# A nanobody against the helical face of a DUF86 protein

The surface that this nanobody covered on its target, a DUF86 domain-containing protein, was mostly helical. Acidic and basic side chains lay close together across it, interrupted by nonpolar ones.

Target sequence: MKKDSIYVGHIVDAADLIRKYIQGISQEQFEGNTLVRDGVVRQIEIIGEATRAISDEFKDKHQDIPWHKIVGMRNRLIHEYIDVDEAEVYRTAKNDIPKLKEDLLRMVR

Starting nanobody: EVQLVESGGGVVQPGGSLRLSCAASGFSLSRYGNYWYRQAAGIERELIASITMLDMTSYVDSVKGRFTISRDNSENTMYLQMNSLRAEDTGLYYCAAGDIYDDDDDEPKLYWGQGTLVTVSS

Predicted starting complex, target first:
């Protein structure tokens, strides 16, 4: 439980960095900016690693979060990065990551 | 070539249930956000349920706990399970897929279905 809050903190921090990296940036601008894209991808990797490290006990108590899909997000993006257009990374960063942060913060309160 | 087709609307008594379906062709639902909108008479179309690419869901308060959005990627179809229906749920229900960004100054880029009518009456 104490270790789980550390990993949740890592996810929240990574989500905040992703928001900062892409704030005010359109999808077209994102696709033309290698530095921003690599930064977002790195933070998504951190989210996946931290999610995998969260205990099964914590995950069992919060089954409304699709934990396996969040871990799979990292694996999908890493394995298919060359084949996946940057629009999918942008959509994940804009839509999924903020929702994950919100849900996690509710759970540790 | 891109199409969303709703089905499953109909007439149901209060307290009843309906399951709406929305089949997509020409693109993959799993690569975009998926949404259900509702339009009651005299009211603007409102977003009532959403599901992200990672299957995280959101609902407006008036349907939370009663409606469930889901997606079957193998059938390229999204669903809205509507339980404990009320007269206030009567309206035209549209599915949509695409991008909605809270901080984007562009209009949402959504593909829309044609709508399916749900009538809740005693």

All structures were computed, and every change in binding reflected a prediction of the variant's interface rather than a measurement. Residues are numbered sequentially along each chain, not by an antibody scheme. Each trial altered the parent sequence, meaning the best design up to that point.

## CDR2 and CDR1 among the target's charges

The first trial made the swap T52R in CDR2, where the threonine lay against target D96 and hydrogen-bonded to it. The variant's affinity was estimated to be lower than that of the parent sequence, and the swap was dropped. The variant could not be placed reliably on the target. Arginine might seem a natural partner for aspartate, but the space that held a small threonine probably could not accommodate it.

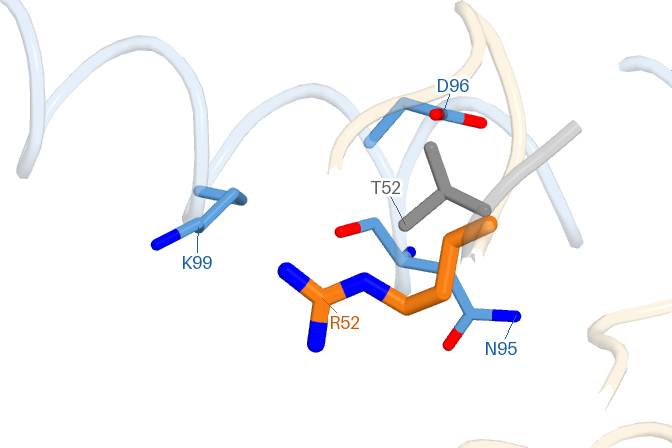
T52R laid onto the parent's pose near target N95, D96 and K99, with the old side chain gray, the new one orange and target residues blue. Dashes in these pictures mark polar contacts in a single prediction; only those that persist from model to model count as bonds in the text.

The second trial, D55E, lengthened a CDR2 side chain that touched target K69 and formed a salt bridge with it. In the model, the swap appeared to enhance binding, and it entered the parent sequence. E55 kept both interactions, while binder R31 gained contact with target E88. The extra methylene may have let the carboxylate meet the lysine with less strain.

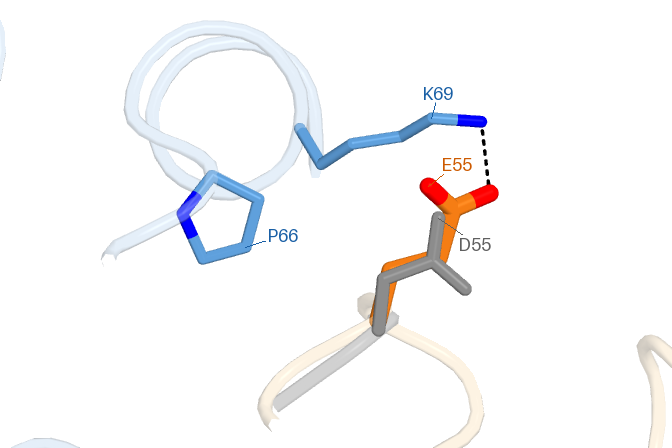
D55E beside target P66 and K69.

The third trial made R31A in CDR1. The arginine formed salt bridges with target D85 and E88 and a backbone hydrogen bond to target R91, whose like charge lay close by. The R31A form was predicted to grip the target far less tightly, so arginine stayed. No dependable pose emerged. Alanine could not pair with the acids, which suggested that their attraction had outweighed any repulsion from R91.

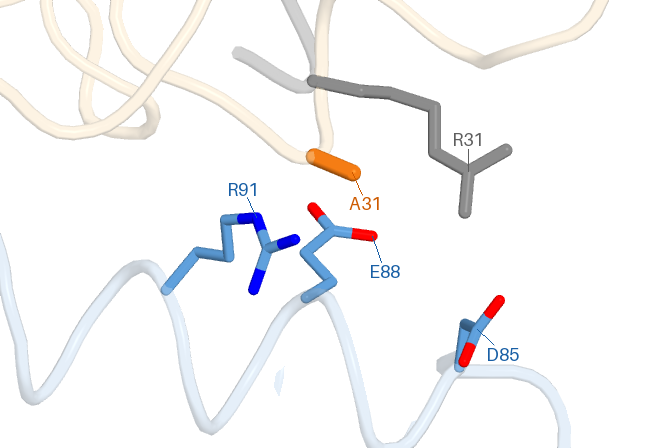
R31A with target D85, E88 and R91.

## Side-chain packing in CDR2 and CDR3

The fourth trial, M56L, changed a CDR2 methionine that rested against target P66, D96, K99 and L100. Given this swap, the model expected improved binding, and leucine was carried forward. L56 retained all those neighbors except D96. Elsewhere, binder L54 gained contact with target K69, and binder R31 lost its packing against target E88. Leucine, branched and less flexible, perhaps fitted this partly nonpolar patch at a smaller cost in conformational freedom.

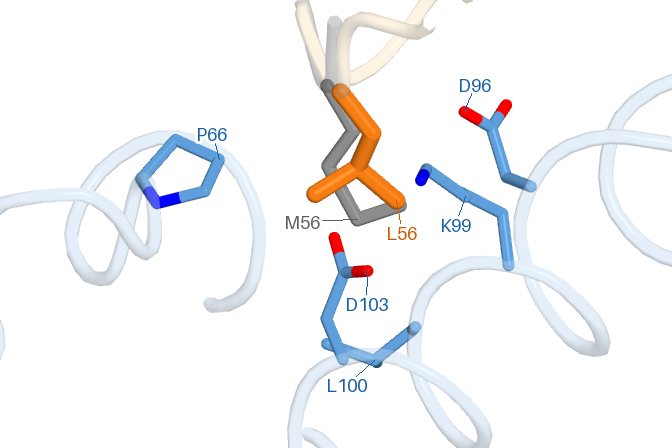
M56L among target P66, D96, K99, L100 and D103.

The fifth trial made Y101T in CDR3, where the tyrosine lay across target Y90, K94 and N95. The variant was expected to fall short of the parent sequence in binding and was set aside. T101 reached only K94, and binder D99 lost contact with target R91. A short side chain apparently could not cover the surface spanned by the aromatic ring.

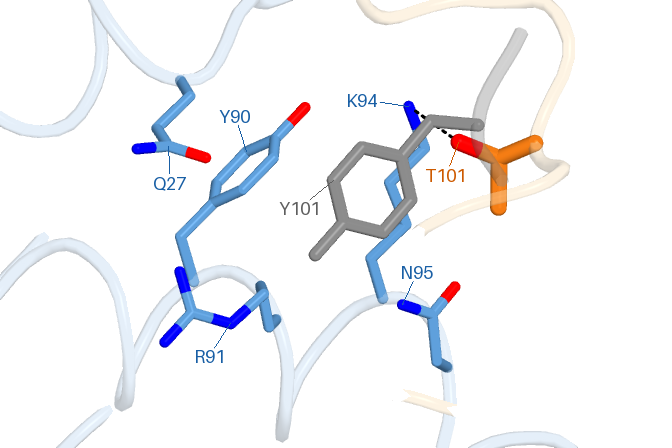
Y101T near target Y90, R91, K94 and N95.

The sixth trial combined two CDR2 swaps, M53L/S58R. The methionine touched target R91, T92 and D96, and the serine hydrogen-bonded to target K99. The variant's affinity was estimated to be higher than that of the parent sequence, and both swaps were kept.

L53 lay against target E88 and R91 and made a backbone hydrogen bond to D96. R58 ran along target K99, hydrogen-bonded to its backbone and formed salt bridges with target E102 and D103, despite the nearby positive charge of target R106. Binder T52 gained packing against D96, while binder T57 lost its backbone hydrogen bond to K99. Reaching a new acidic patch was a plausible benefit, but neither swap was tested alone, so the credit could not be assigned.

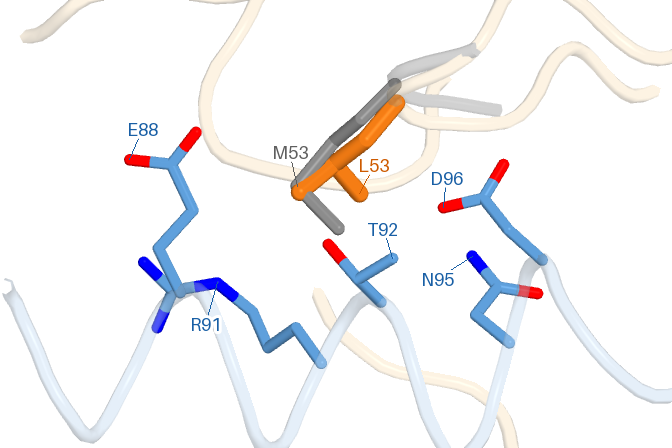
M53L with target E88, R91, T92, N95 and D96.

## Around target D96 and the acids facing CDR1

The seventh trial made T52R/I100R. Binder T52 now touched target D96 and K99 and still hydrogen-bonded to D96, whereas I100 in CDR3 only grazed target N95. As modeled, the pair appeared to impair binding severely, and it was not adopted. The prediction settled on no clear arrangement of the complex. The first trial cast suspicion on T52R, although this variant could not separate the two effects.

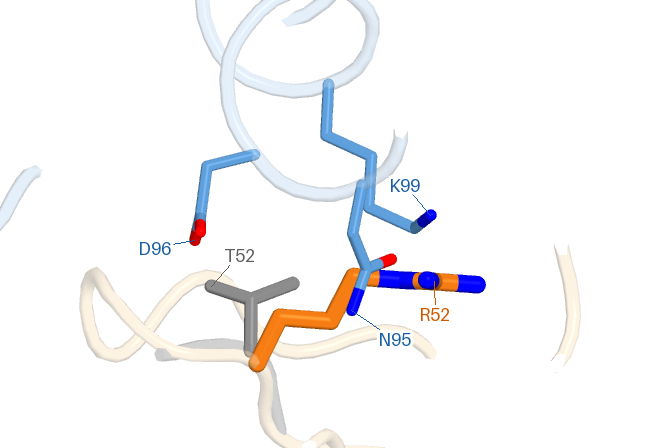
T52R superimposed on the parent's pose beside target N95, D96 and K99.

The eighth trial applied T52R alone to the same parent sequence, again replacing the threonine next to target D96 and K99. This form was predicted to hold the target far less tightly and was discarded. Once more there was no trustworthy pose. T52R was thus sufficient for a large predicted loss, perhaps because it brought both bulk and positive charge up against K99.

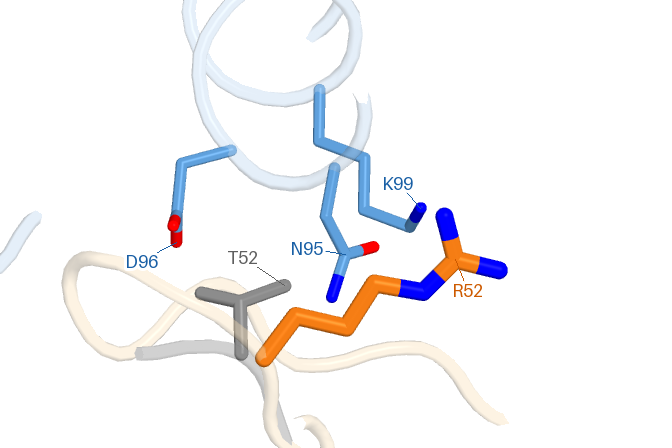
T52R overlaid on the parent's pose, with target N95, D96 and K99.

The ninth trial, R31S, put a small polar residue in place of the CDR1 arginine that paired with target D85 and E88. The model expected greatly diminished binding, and the parent sequence stood. S31 preserved the backbone hydrogen bond to target R91, but the salt bridges were gone, and binder Y101 lost contact with target Y90. Together with R31A, this implied that the value of the position lay in its long, charged side chain.

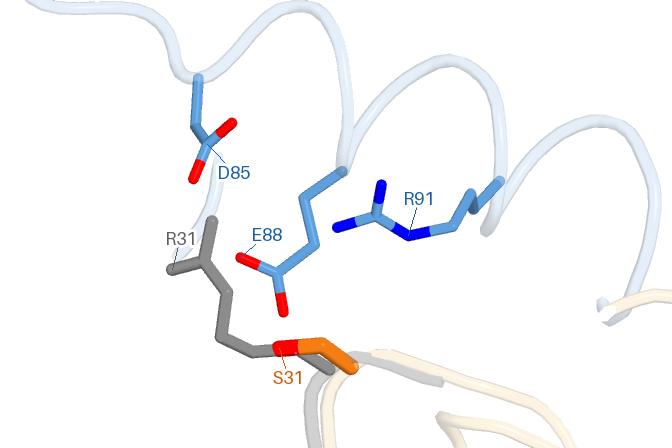
R31S beside target D85, E88 and R91.

The tenth trial made T52Y, exchanging the threonine that hydrogen-bonded to target D96 for another hydroxyl-bearing residue. The variant was expected to fall far short of the parent sequence in binding, and threonine was retained. Its position on the target remained uncertain. Tyrosine is uncharged, so excess size was the simplest explanation that covered both it and arginine.

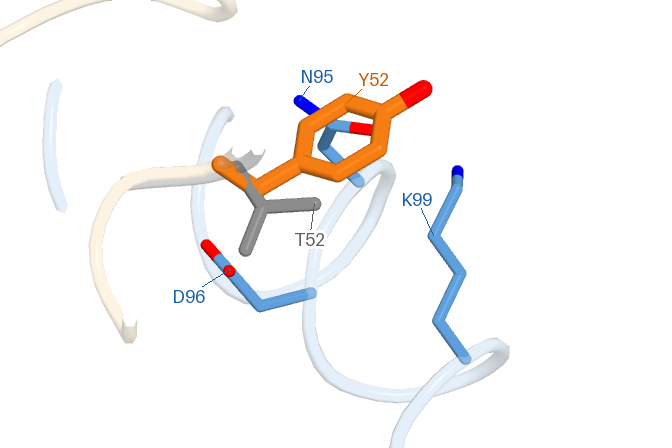
T52Y laid onto the parent's pose near target N95, D96 and K99.

## The tip of CDR2 and the neighboring CDR3

The eleventh trial, L53R, replaced a leucine that touched target E88 and R91 and made a backbone hydrogen bond to D96. Affinity was estimated to be far lower than that of the parent sequence, so leucine remained. No reliable contacts could be read from the prediction. Although E88 offered an opposite charge, arginine may have been crowded or repelled by R91.

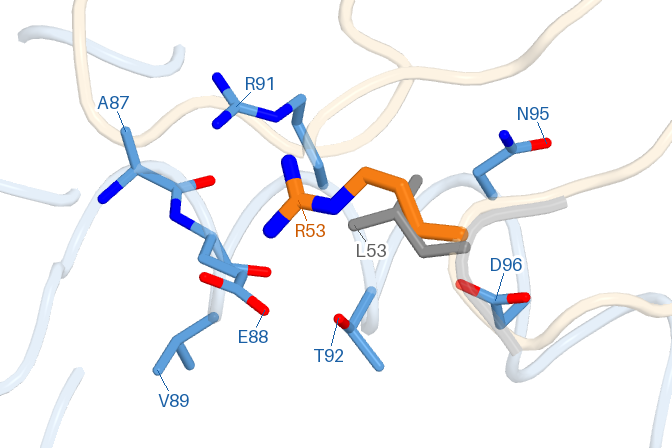
L53R overlaid on the parent's pose among target E88, R91, T92 and D96.

The twelfth trial made E55W at the glutamate that lay against target K69 and paired with its charge. In the model, the swap appeared to weaken binding greatly, and it was rejected. The variant found no well-defined placement. Tryptophan can lie along a lysine but cannot form a salt bridge, and the results with aspartate and glutamate suggested that negative charge mattered here.

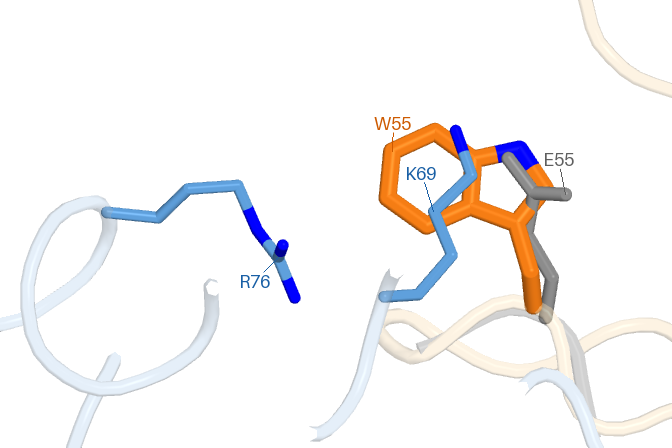
E55W with target K69 and R76.

The thirteenth trial tested I100R alone, at the CDR3 isoleucine that made only glancing contact with target N95. The I100R form was predicted to grip the target more tightly and became the parent sequence. R100 itself still scarcely reached N95, but binder D102 gained a salt bridge with target K99, and binder D104 gained one with target K94. Binder D99 lost contact with target R91. The benefit therefore seemed indirect, perhaps a shift of the acidic loop toward the lysines. In the seventh trial, T52R had presumably masked it.

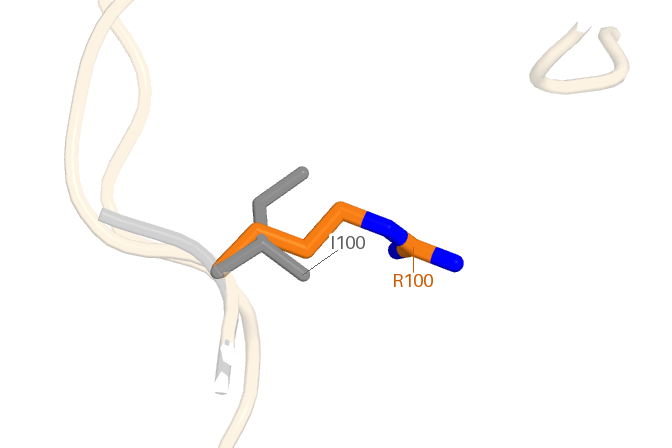
I100R, with no target residue close enough to be drawn.

The fourteenth trial, L54M, changed a CDR2 leucine that rested against target M73 and D96 and made a backbone hydrogen bond to the latter. Given this swap, the model expected sharply diminished binding, and it was not kept. The complex could not be modeled with confidence, so no contacts explained such a large effect from a conservative change. The branched shape of leucine may have mattered as much as its hydrophobicity.

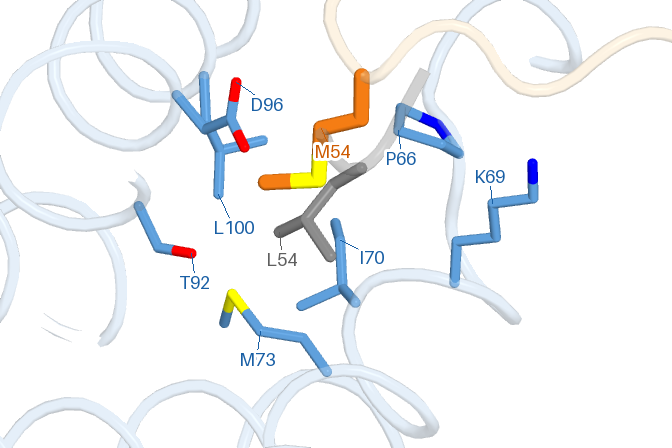
L54M among target K69, I70, M73, D96 and L100.

The fifteenth trial made L53H, where the leucine now touched target R91 and kept its backbone hydrogen bond to D96. The variant was expected to bind far more weakly than the parent sequence and was set aside. It too lacked a credible pose. Methionine and leucine had been accommodated here while arginine and histidine had not, which pointed to a preference for a nonpolar side chain.

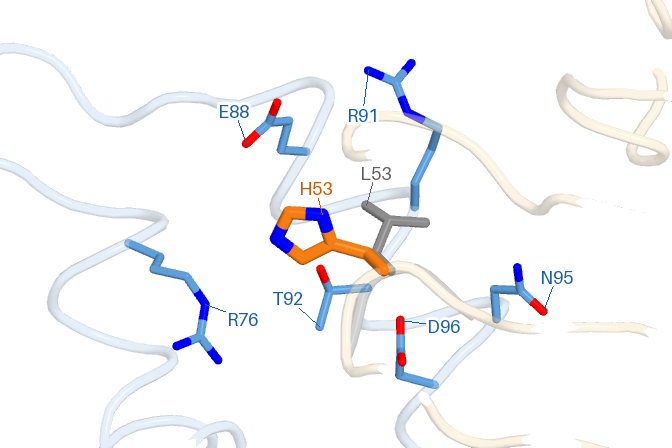
L53H superimposed on the parent's pose near target E88, R91, T92 and D96.

The sixteenth trial, Y101D, put an acid in place of the CDR3 ring that spanned target Y90, K94 and N95. The variant's affinity was estimated to be far below that of the parent sequence, and tyrosine stayed. D101 touched K94 and formed a salt bridge with it, but no longer reached Y90 or N95, and binder D104 lost its own bridge to K94. The swap seemingly traded one ion pair for another while giving up the ring's broad contact, as Y101T had also given it up.

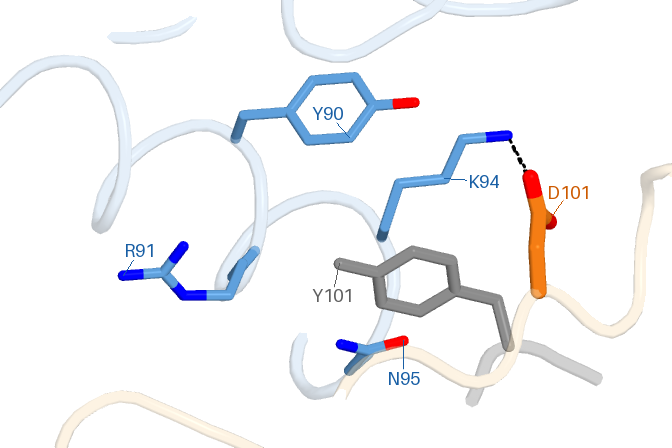
Y101D beside target Y90, R91, K94 and N95.

## The interface as a whole

The best design carried M53L/D55E/M56L/S58R/I100R. It was predicted to bind far better than the starting nanobody, and its interface was modeled with confidence.

Final nanobody: EVQLVESGGGVVQPGGSLRLSCAASGFSLSRYGNYWYRQAAGIERELIASITLLELTRYVDSVKGRFTISRDNSENTMYLQMNSLRAEDTGLYYCAAGDRYDDDDDEPKLYWGQGTLVTVSS

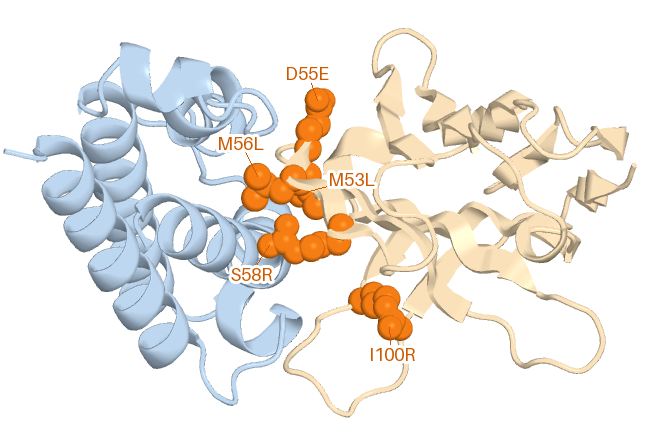
The final complex, with the target pale blue, the binder pale orange and the side chains that differ from the start as orange spheres.

The predictions favored a closely fitted CDR2 around target D96: a small, hydrogen-bonding threonine at binder position 52 and leucines at 53, 54 and 56. Around this center they favored complementary charges, with binder R31 facing target D85 and E88, binder E55 facing target K69, and binder R58 facing target E102 and D103, although L53 and R58 were only introduced together. In CDR3 they favored tyrosine at 101 across target Y90, K94 and N95, and arginine at 100, which accompanied added pairing between the loop's acids and target K94 and K99.

The changes to avoid, by the same predictions, were bulky residues at binder position 52, polar or charged ones at 53, methionine at 54, loss of the charge at 31 or 55, and a short side chain at 101. A nearby opposite charge on the target did not compensate for giving up a side chain that already fitted.